The target is a thioesterase superfamily protein from Desulfonatronospira.

Target sequence: MKPVTDFPSPETRHPHRVSYGETDAMGVVYYSNYLHWFEKARSTYIRERGIGYTEIEARGVYMPVTEAWCKYLHPCRFDELIYIRAAICDWGKASFSFKYEVLGPDQDRVHTLGRTEHVCMGSNGRPVRVPAWLKEMCMDRPTEARG

Starting minibinder sequence: EPSIAELINQLIHLGPFEVRIRRLPGGSQRITFRAPEGLEREVTSSDPEDLRRASREALAELLRRVR

Here is the predicted structure of the unmutated complex.
């Protein structure tokens, strides 16, 4: 079982309890649900930085996923409490990347590794440069304090 | 006819298993499945149902080769 690794800062740890609807008849989580968990963790990450995806889109910026990668190390099962770590790990000119780890209930072991690639798109459907305000929202602002 | 999830679960029991999904220009998606020891299969389609069918076939083939 892989130990928890160093991770980009700031990060989000999104809690999730695996439901029946997310598993097959054997109680093993269907692979596509990890992508949904990543999406929820991204939404939490962005919201923790001060605004939600809806406000970003109201500013004319869309951030579709262009690539997703998962490495499954250990299956997740029904009723397991897990935590999805999510953080931006790389910035390109018109793109950025999220890194993920799916942690078990004790948050000391990694079940799944993940990464998504995103492009910033304008309302006309063409790529745009990553806005400075978006990068500034996601720059290192420690969440170490109260609250 | 096993599900994609059932096939991936069987492959995971044999070692770490990777899935990569990339959107291509023109609306196609490319999915790469990588099993232990460098065994890999790739499928590409613009039709979601074709992509799902091809993925099941690729996963079943990987499982046969790993065993």
């Amino acid at each position: 079982m892989k130990p928890v690794t160093d991770f980009p800062s700031p990060e989000t740890r999104h809690p999730h309890r695996v439901s029946y609807g997310e598993t097959d008849a054997m109680g093993v989580v269907y692979y596509s649900n990890y992508l949904h968990w990543f999406e929820k963790a991204r939404s939490t990450y962005i919201r923790e930085r001060g605004i939600g995806y809806t406000e970003i889109e109201a500013r004319g910026v869309y951030m579709p996923v262009t690539e997703a990668w998962c490495k499954y190390l250990h299956p997740c099962r029904f009723d397991e409490l897990i935590y999805i770590r999510a953080a931006i790990c790389d910035w390109g000119k018109a793109s950025f990347s999220f890194k993920y780890e799916v942690l078990g209930p004790d948050q000391d072991r990694v079940h799944t590794l993940g990464r998504t690639e995103h492009v910033c798109m304008g309302s006309n459907g063409r790529p745009v440069r990553v806005p400075a305000w978006l990068k500034e929202m996601c720059m290192d602002r420690p969440t170490e304090a109260r609250g | 006819e096993p599900s994609i999830a059932e096939l991936i679960n069987q492959l995971i029991h044999l070692g770490p298993f990777e899935v990569r999904i990339r959107r291509l220009p023109g609306g196609s998606q490319r999915i790469t499945f990588r099993a232990p020891e460098g065994l890999e299969r790739e499928v590409t389609s613009s039709d979601p149902e074709d992509l799902r069918r091809a993925s099941r076939e690729a996963l079943a083939e990987l499982l046969r080769r790993v065993r």

Every structure and binding effect described here is predicted by computation, and none has been measured in a laboratory.

We begin with the binder carrying E6->H, which is predicted to match the starting design in binding the target. Position 6 sits in the binder's first helix, where glutamate makes no lasting contact. Histidine only grazes the target's D24, and elsewhere the binder's V19 comes against the target's Y31. Apparently this position is too peripheral to matter much. The starting design remains our template, the best design so far and the one each new mutant is built on and compared with.

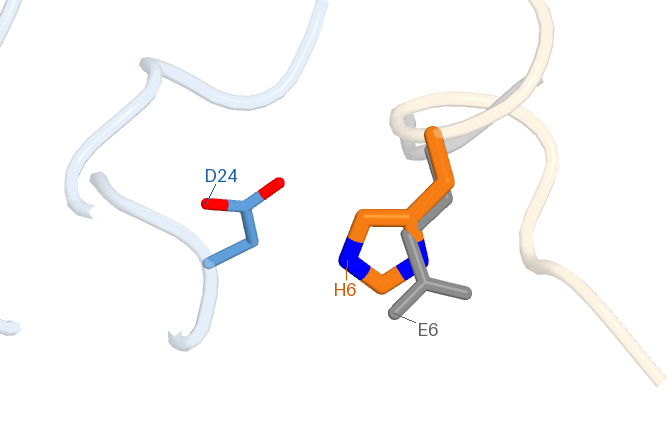
E6->H beside the target's D24, with the old side chain in gray, the new one in orange and target residues in blue. Throughout, dashed lines are the polar contacts of just the one model drawn; the description keeps to bonds found in a majority of the models.

In our computational screen, A5->Y + N9->M + R20->I is predicted to weaken binding. In the first helix, tyrosine 5 keeps alanine's contact with the target's Y30 and adds its T23, while methionine 9 trades the target's V28 for P75. On the binder's first strand, isoleucine 20 still lies against the target's E67 and W69 but cannot form arginine's salt bridge to E67. The binder's R23 also stops packing against the target's T66. We cannot tell from this mutant which mutation costs the most.

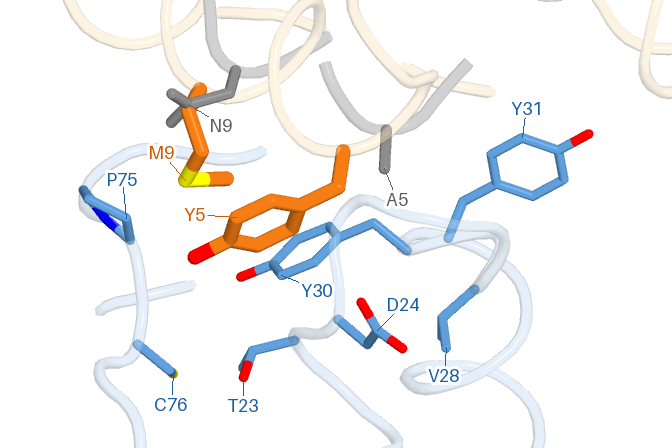
A5->Y and N9->M with the target's T23, D24, V28, Y30, Y31, P75 and C76.

The predicted binding change for V19->A is a decrease. Position 19 is in the middle of the binder's first strand, which pairs with a target strand through backbone hydrogen bonds. Alanine keeps the backbone bond to the target's C70 but is too short to reach Y72 as valine does. Nothing else is mutated, so we can reasonably infer that this nonpolar contact contributes, perhaps along with valine's natural preference for strands.

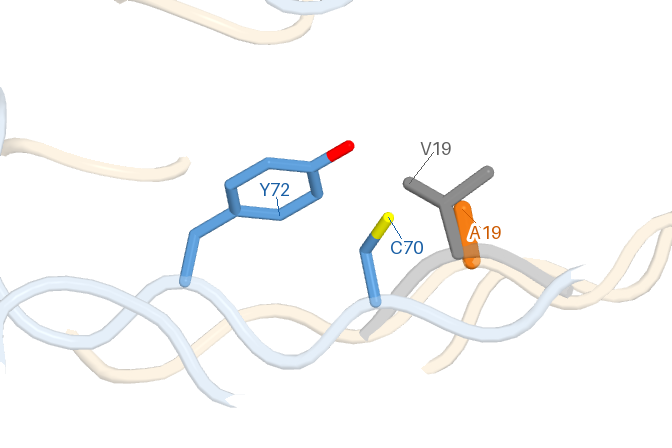
V19->A with the target's C70 and Y72.

Now take the binder carrying F17->I + E18->K + V19->S, which is predicted to bind far less well than the template. All three lie on the pairing strand, and their backbone bonds to the target persist. Isoleucine 17 even adds packing against the target's Y72. But lysine 18 loses glutamate's hydrogen bond to the target's W69 and its contact with K71, and brings a positive charge near that lysine. Serine 19 touches the target's Y31 and replaces valine's packing on Y72 with a hydrogen bond. Either the charge reversal or the small polar residue could be costly.

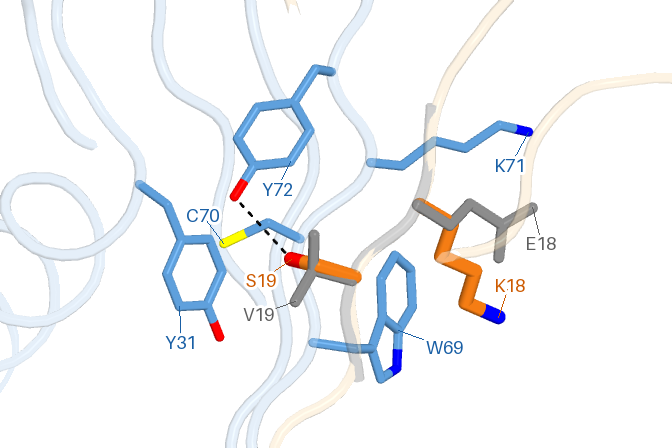
V19->S and E18->K with the target's Y31, W69, C70, K71 and Y72.

Our calculations predict that A5->V + E18->Q + V19->E weakens binding. Valine 5 rests on the target's Y30, just as alanine does. Glutamine 18 preserves the hydrogen bond to the target's W69 and the contact with K71, though it gives up the charge and the packing against W69. Glutamate 19 behaves like the serine, touching the target's Y31 and hydrogen bonding to Y72. Placing a charge between aromatic rings may cost more in lost hydration than that bond repays, although the mutations are not separated here.

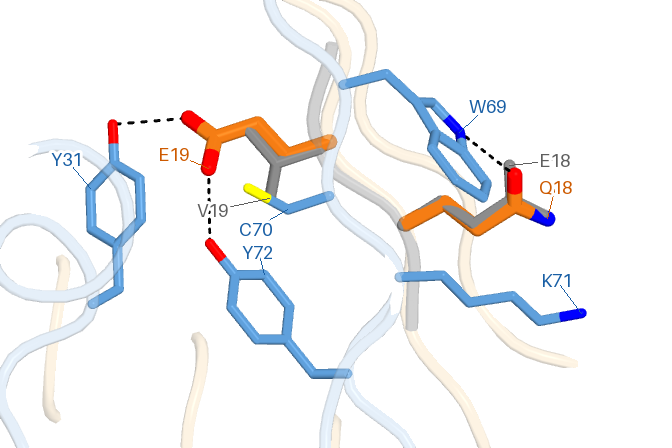
V19->E and E18->Q with the target's Y31, W69, C70, K71 and Y72.

For A5->Y + P16->Q + F17->M, the computed change in binding is a large decrease. Tyrosine 5 stays on the target's Y30, and methionine 17 keeps the backbone bond to Y72. In the loop leading into the strand, glutamine 16 retains proline's contact with the target's L73 and adds packing and a hydrogen bond to K71. These contacts do not explain the drop. One possibility is that proline and phenylalanine help hold the start of the strand in shape.

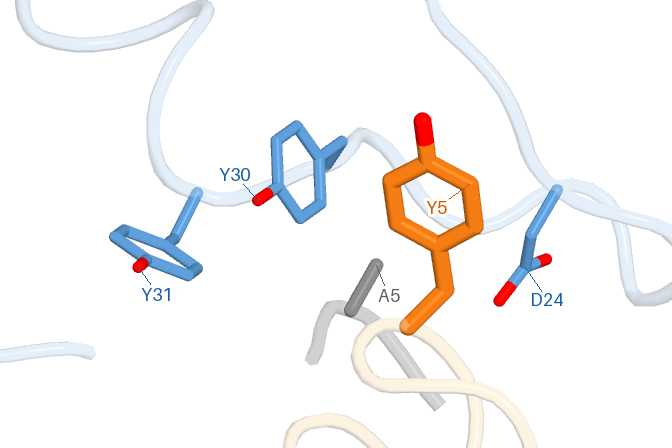
A5->Y with the target's D24, Y30 and Y31.

Next is the binder carrying E18->I, which is expected to fall far short of the template in binding. Isoleucine still packs against the target's W69 and K71, but it has no way to accept a hydrogen bond from W69. The salt bridge between the binder's R22 and the target's E67 also disappears, while the binder's P16 gains contact with K71. This single mutation suggests that filling the space at 18 is not enough. A carboxylate can both accept the tryptophan's hydrogen bond and complement the nearby lysine.

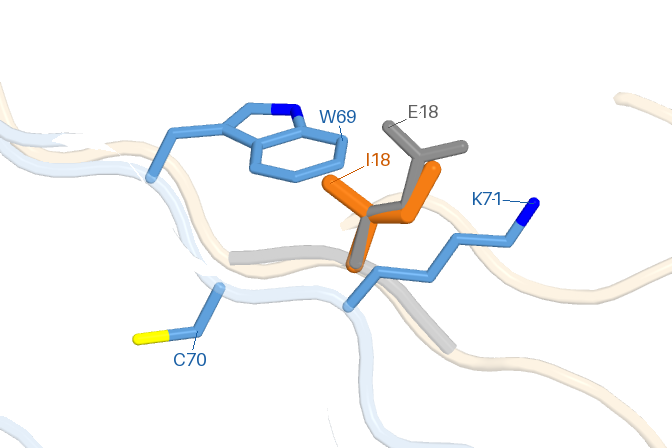
E18->I with the target's W69, C70 and K71.

In the screen, R23->Y is predicted to leave binding about unchanged. At this far end of the pairing strand, arginine makes a backbone hydrogen bond to the target's T66 and packs against it. Tyrosine does both and also reaches the target's V65. The positive charge therefore seems dispensable, but the added contact brings no clear benefit.

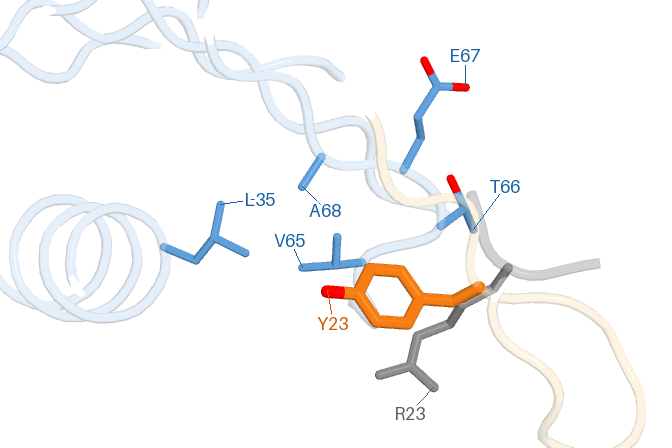
R23->Y with the target's L35, V65, T66, E67 and A68.

The modelled effect of I12->L + F17->L + E18->Y is a large loss of binding. Leucine 12, in the first helix, keeps the contact with the target's Y72 and adds L73, and leucine 17 keeps the backbone bond to Y72. Tyrosine 18 hydrogen bonds to the target's K71 but leaves W69 altogether. New contacts from the binder's A5, E6 and P16 do not make up the difference. The result fits what we saw with isoleucine at 18, though the two leucines may share the responsibility.

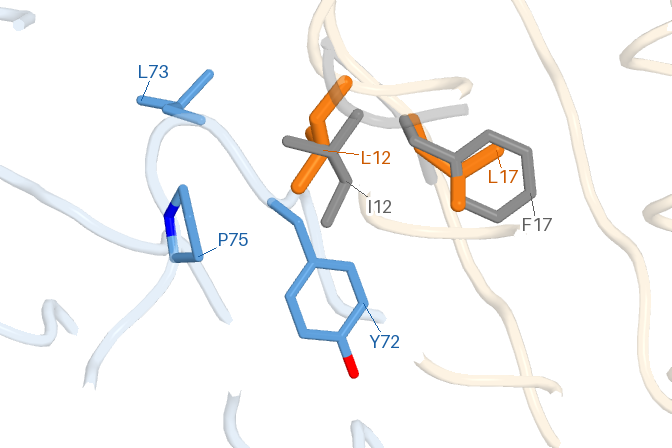
I12->L and F17->L with the target's Y72, L73 and P75.

Consider the binder carrying I12->G + P16->E + R23->Q, which is predicted to underperform the template. Glycine 12 gives up isoleucine's packing against the target's Y72, and glycine also tends to loosen helices. Glutamate 16 stays on the target's L73 and forms a salt bridge to K71, while glutamine 23 reproduces arginine's contacts with T66. The lost packing and the lost rigidity of proline are both candidate explanations. In any case, a new salt bridge does not guarantee a better design.

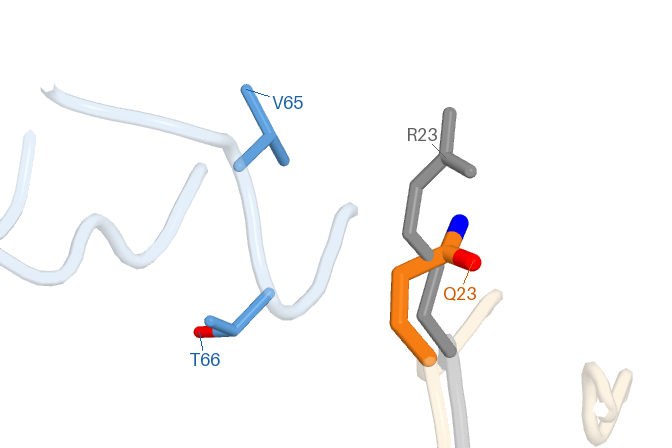
R23->Q with the target's V65 and T66.

Our screen predicts that A5->L + P16->F + V19->Y weakens binding greatly. Leucine 5 spreads from the target's Y30 across D24, V28 and V29. Phenylalanine 16 trades the target's L73 for K71. Tyrosine 19 keeps the backbone bond, packs against the target's Y31, C70 and Y72, and hydrogen bonds to Y72. The richer contacts do not account for the outcome. Perhaps a large ring at 19 crowds a space that suits valine, or perhaps the loop again suffers without its proline.

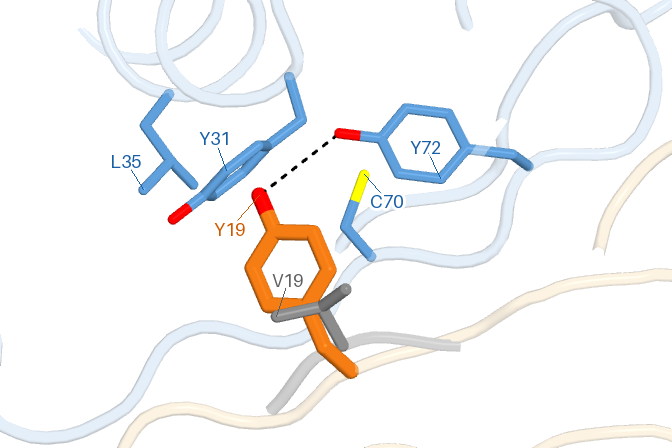
V19->Y with the target's Y31, L35, C70 and Y72.

The predicted binding change for R23->W is an increase. Tryptophan keeps the backbone bond to the target's T66, and where arginine packs only against that residue, the indole lies across V65, T66, E67 and A68. It extends further along the target strand than tyrosine does, and covering that surface with a broad, largely nonpolar ring is a plausible source of the gain. This mutant becomes the template.

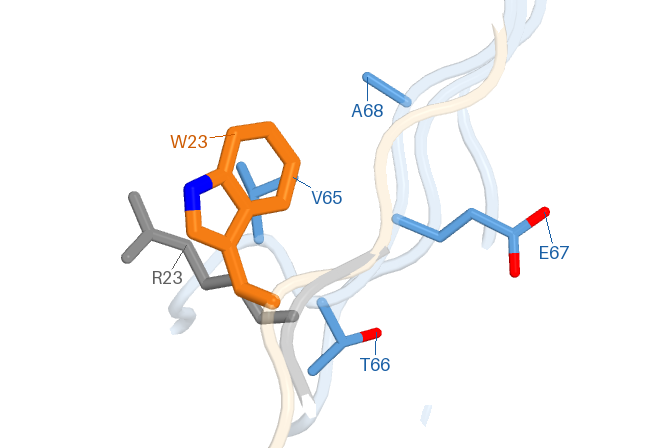
R23->W with the target's V65, T66, E67 and A68.

We turn to the binder carrying A5->Q + I8->M + I21->T, which is predicted to outperform the new template. Alanine 5 simply rests against the target's Y30 and Y31. Glutamine packs against D24 and Y30, and hydrogen bonds to D24 and to the backbone of V29 and Y31. Its amide can both donate and accept, which suits the exposed polar groups of a loop.

One helical turn along, methionine 8 keeps isoleucine's contact with the target's Y31 and also reaches Y72. On the strand, threonine 21 preserves the backbone bond to the target's A68. The glutamine's bonds are an appealing explanation, but no mutant isolates them. All three mutations join W23 in the template.

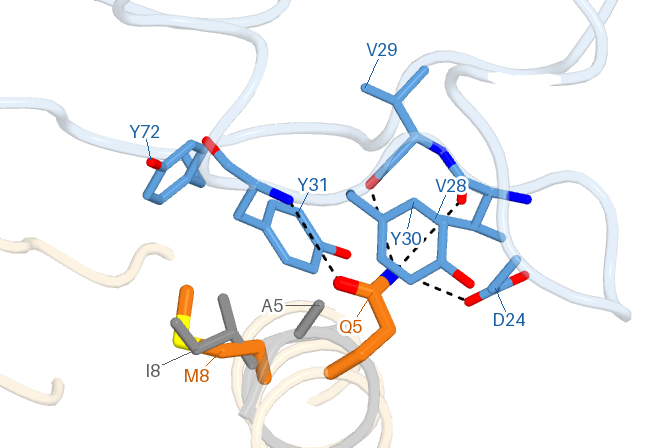
A5->Q and I8->M with the target's D24, V28, V29, Y30, Y31 and Y72.

Computationally, V19->A + R22->I + A54->Q is predicted to weaken binding sharply. Alanine 19 again loses the packing against the target's Y72. Isoleucine 22, on the pairing strand, still touches the target's E67 but cannot make arginine's salt bridge. Position 54, in the second helix, has no lasting target contact before or after. The drop is larger than for V19->A alone in the earlier template, which hints that the salt bridge matters, though an effect of glutamine 54 on the binder's fold cannot be excluded.

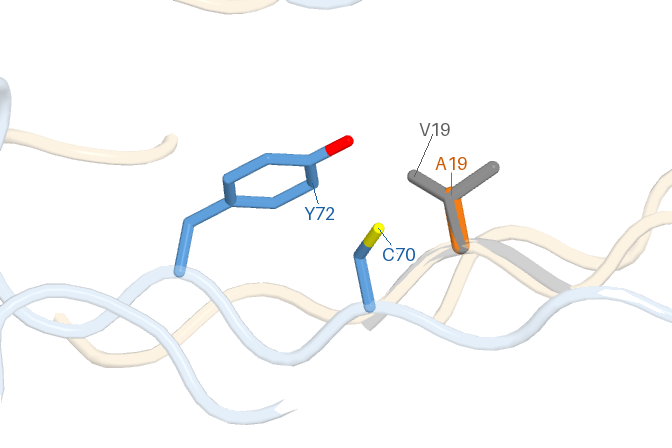
V19->A with the target's C70 and Y72.

For N9->R + V19->A + R20->I, the expected change in binding is a decrease. In this template, asparagine 9 hydrogen bonds to the target's D24. Arginine makes a salt bridge there instead and touches P75, and the binder's M8 and I12 pick up contacts, but its Q5 loses its hydrogen bonds to D24 and the target backbone. Arginine may be competing with that glutamine. Meanwhile, alanine 19 loses the target's Y72, and isoleucine 20 loses the salt bridge to E67. V19->A could be enough to explain the decline.

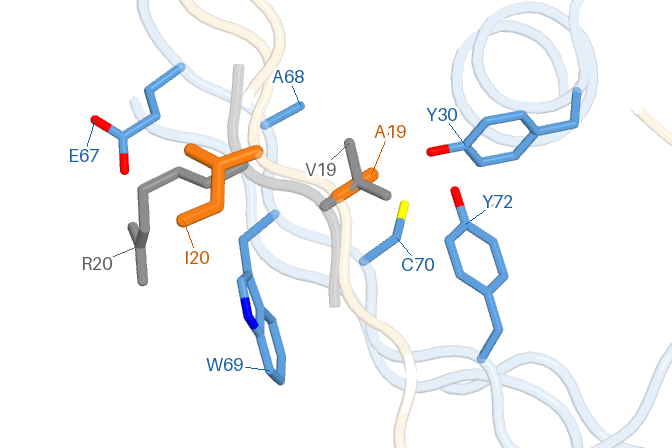
V19->A and R20->I with the target's Y30, E67, A68, W69, C70 and Y72.

Now comes the binder carrying W23->Y, which is predicted to bind about as well as the template. Tyrosine keeps the backbone bond to the target's T66 and packs against V65, T66 and E67, losing only A68. Recall that tyrosine earlier tied with arginine, whereas tryptophan improved on it. Tyrosine may lie between the two, or the surrounding mutations may matter, so we should not make much of the A68 contact. The template keeps W23.

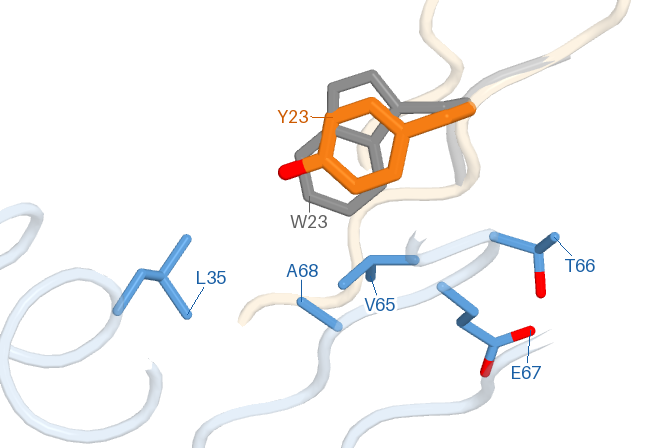
W23->Y with the target's L35, V65, T66, E67 and A68.

In our screen, I12->G + F17->Y + R20->M is predicted to leave binding essentially unchanged. Glycine 12 loses the target's Y72, as does the binder's M8, but tyrosine 17 now packs against that ring while keeping its backbone bond. Methionine 20 stays on the target's W69 and gives up E67 entirely. Tyrosine may be compensating for the glycine, or I12 may simply be less important than we might have guessed. The template stays as it is.

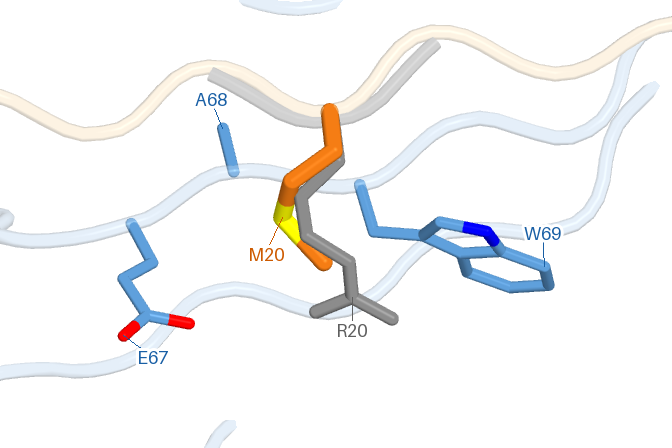
R20->M with the target's E67, A68 and W69.

The computed binding change for R20->I is close to none. Isoleucine packs against the target's E67 and W69 as arginine does, without the salt bridge. That bridge thus appears dispensable in this template, perhaps because the binder's R22 also pairs with E67. It suggests that the earlier losses involving R20->I owe more to the accompanying mutations. The template keeps R20.

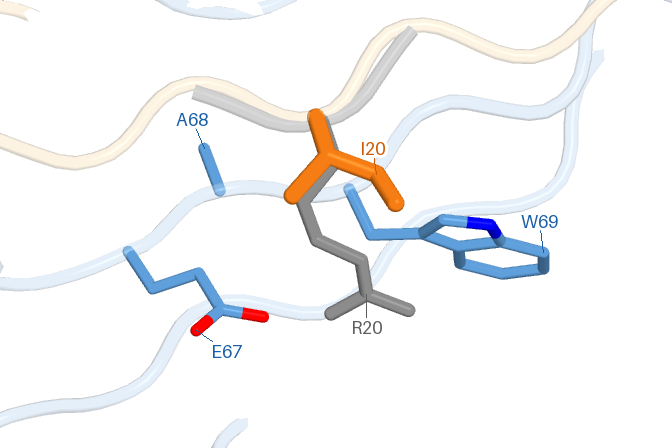
R20->I with the target's E67, A68 and W69.

The best design overall carries A5->Q + I8->M + I21->T + R23->W. It is predicted to bind far better than the starting design, and its interface is modelled with confidence.

Its sequence is: EPSIQELMNQLIHLGPFEVRTRWLPGGSQRITFRAPEGLEREVTSSDPEDLRRASREALAELLRRVR

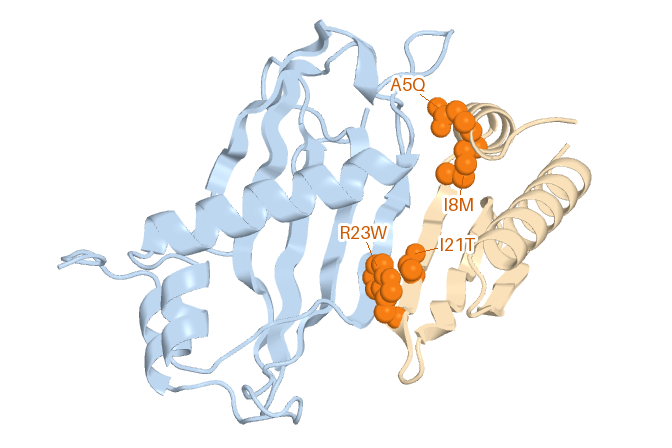
The whole final complex, with the target in pale blue, the binder in pale orange and the side chains that differ from the start as orange spheres.

So what does this target want? The predictions favor a binder strand that pairs with the target's T66, A68, C70 and Y72 through the backbone at positions 23, 21, 19 and 17. Those bonds persist even in poorly faring mutants, so the side chains appear to decide the rest. The clearest preferences are glutamate at 18, hydrogen bonded to the target's W69 beside K71, and a compact nonpolar valine at 19 against Y72. Position 23 favors a broad aromatic ring, with tryptophan best supported. Arginine at 22 looks worth keeping for the target's E67, while position 20 tolerates nonpolar side chains that stay on W69.

On the helix, the predictions favor glutamine at 5 for the target's loop around D24 and V29, and methionine at 8 against Y31 and Y72, a pair tested only together with threonine at 21. They argue against losing the hydrogen bond at 18 or shrinking position 19. More tentatively, since the evidence comes from combined mutations, they disfavor polar or bulky residues at 19, large nonpolar or aromatic ones at 5, and replacing the proline at 16.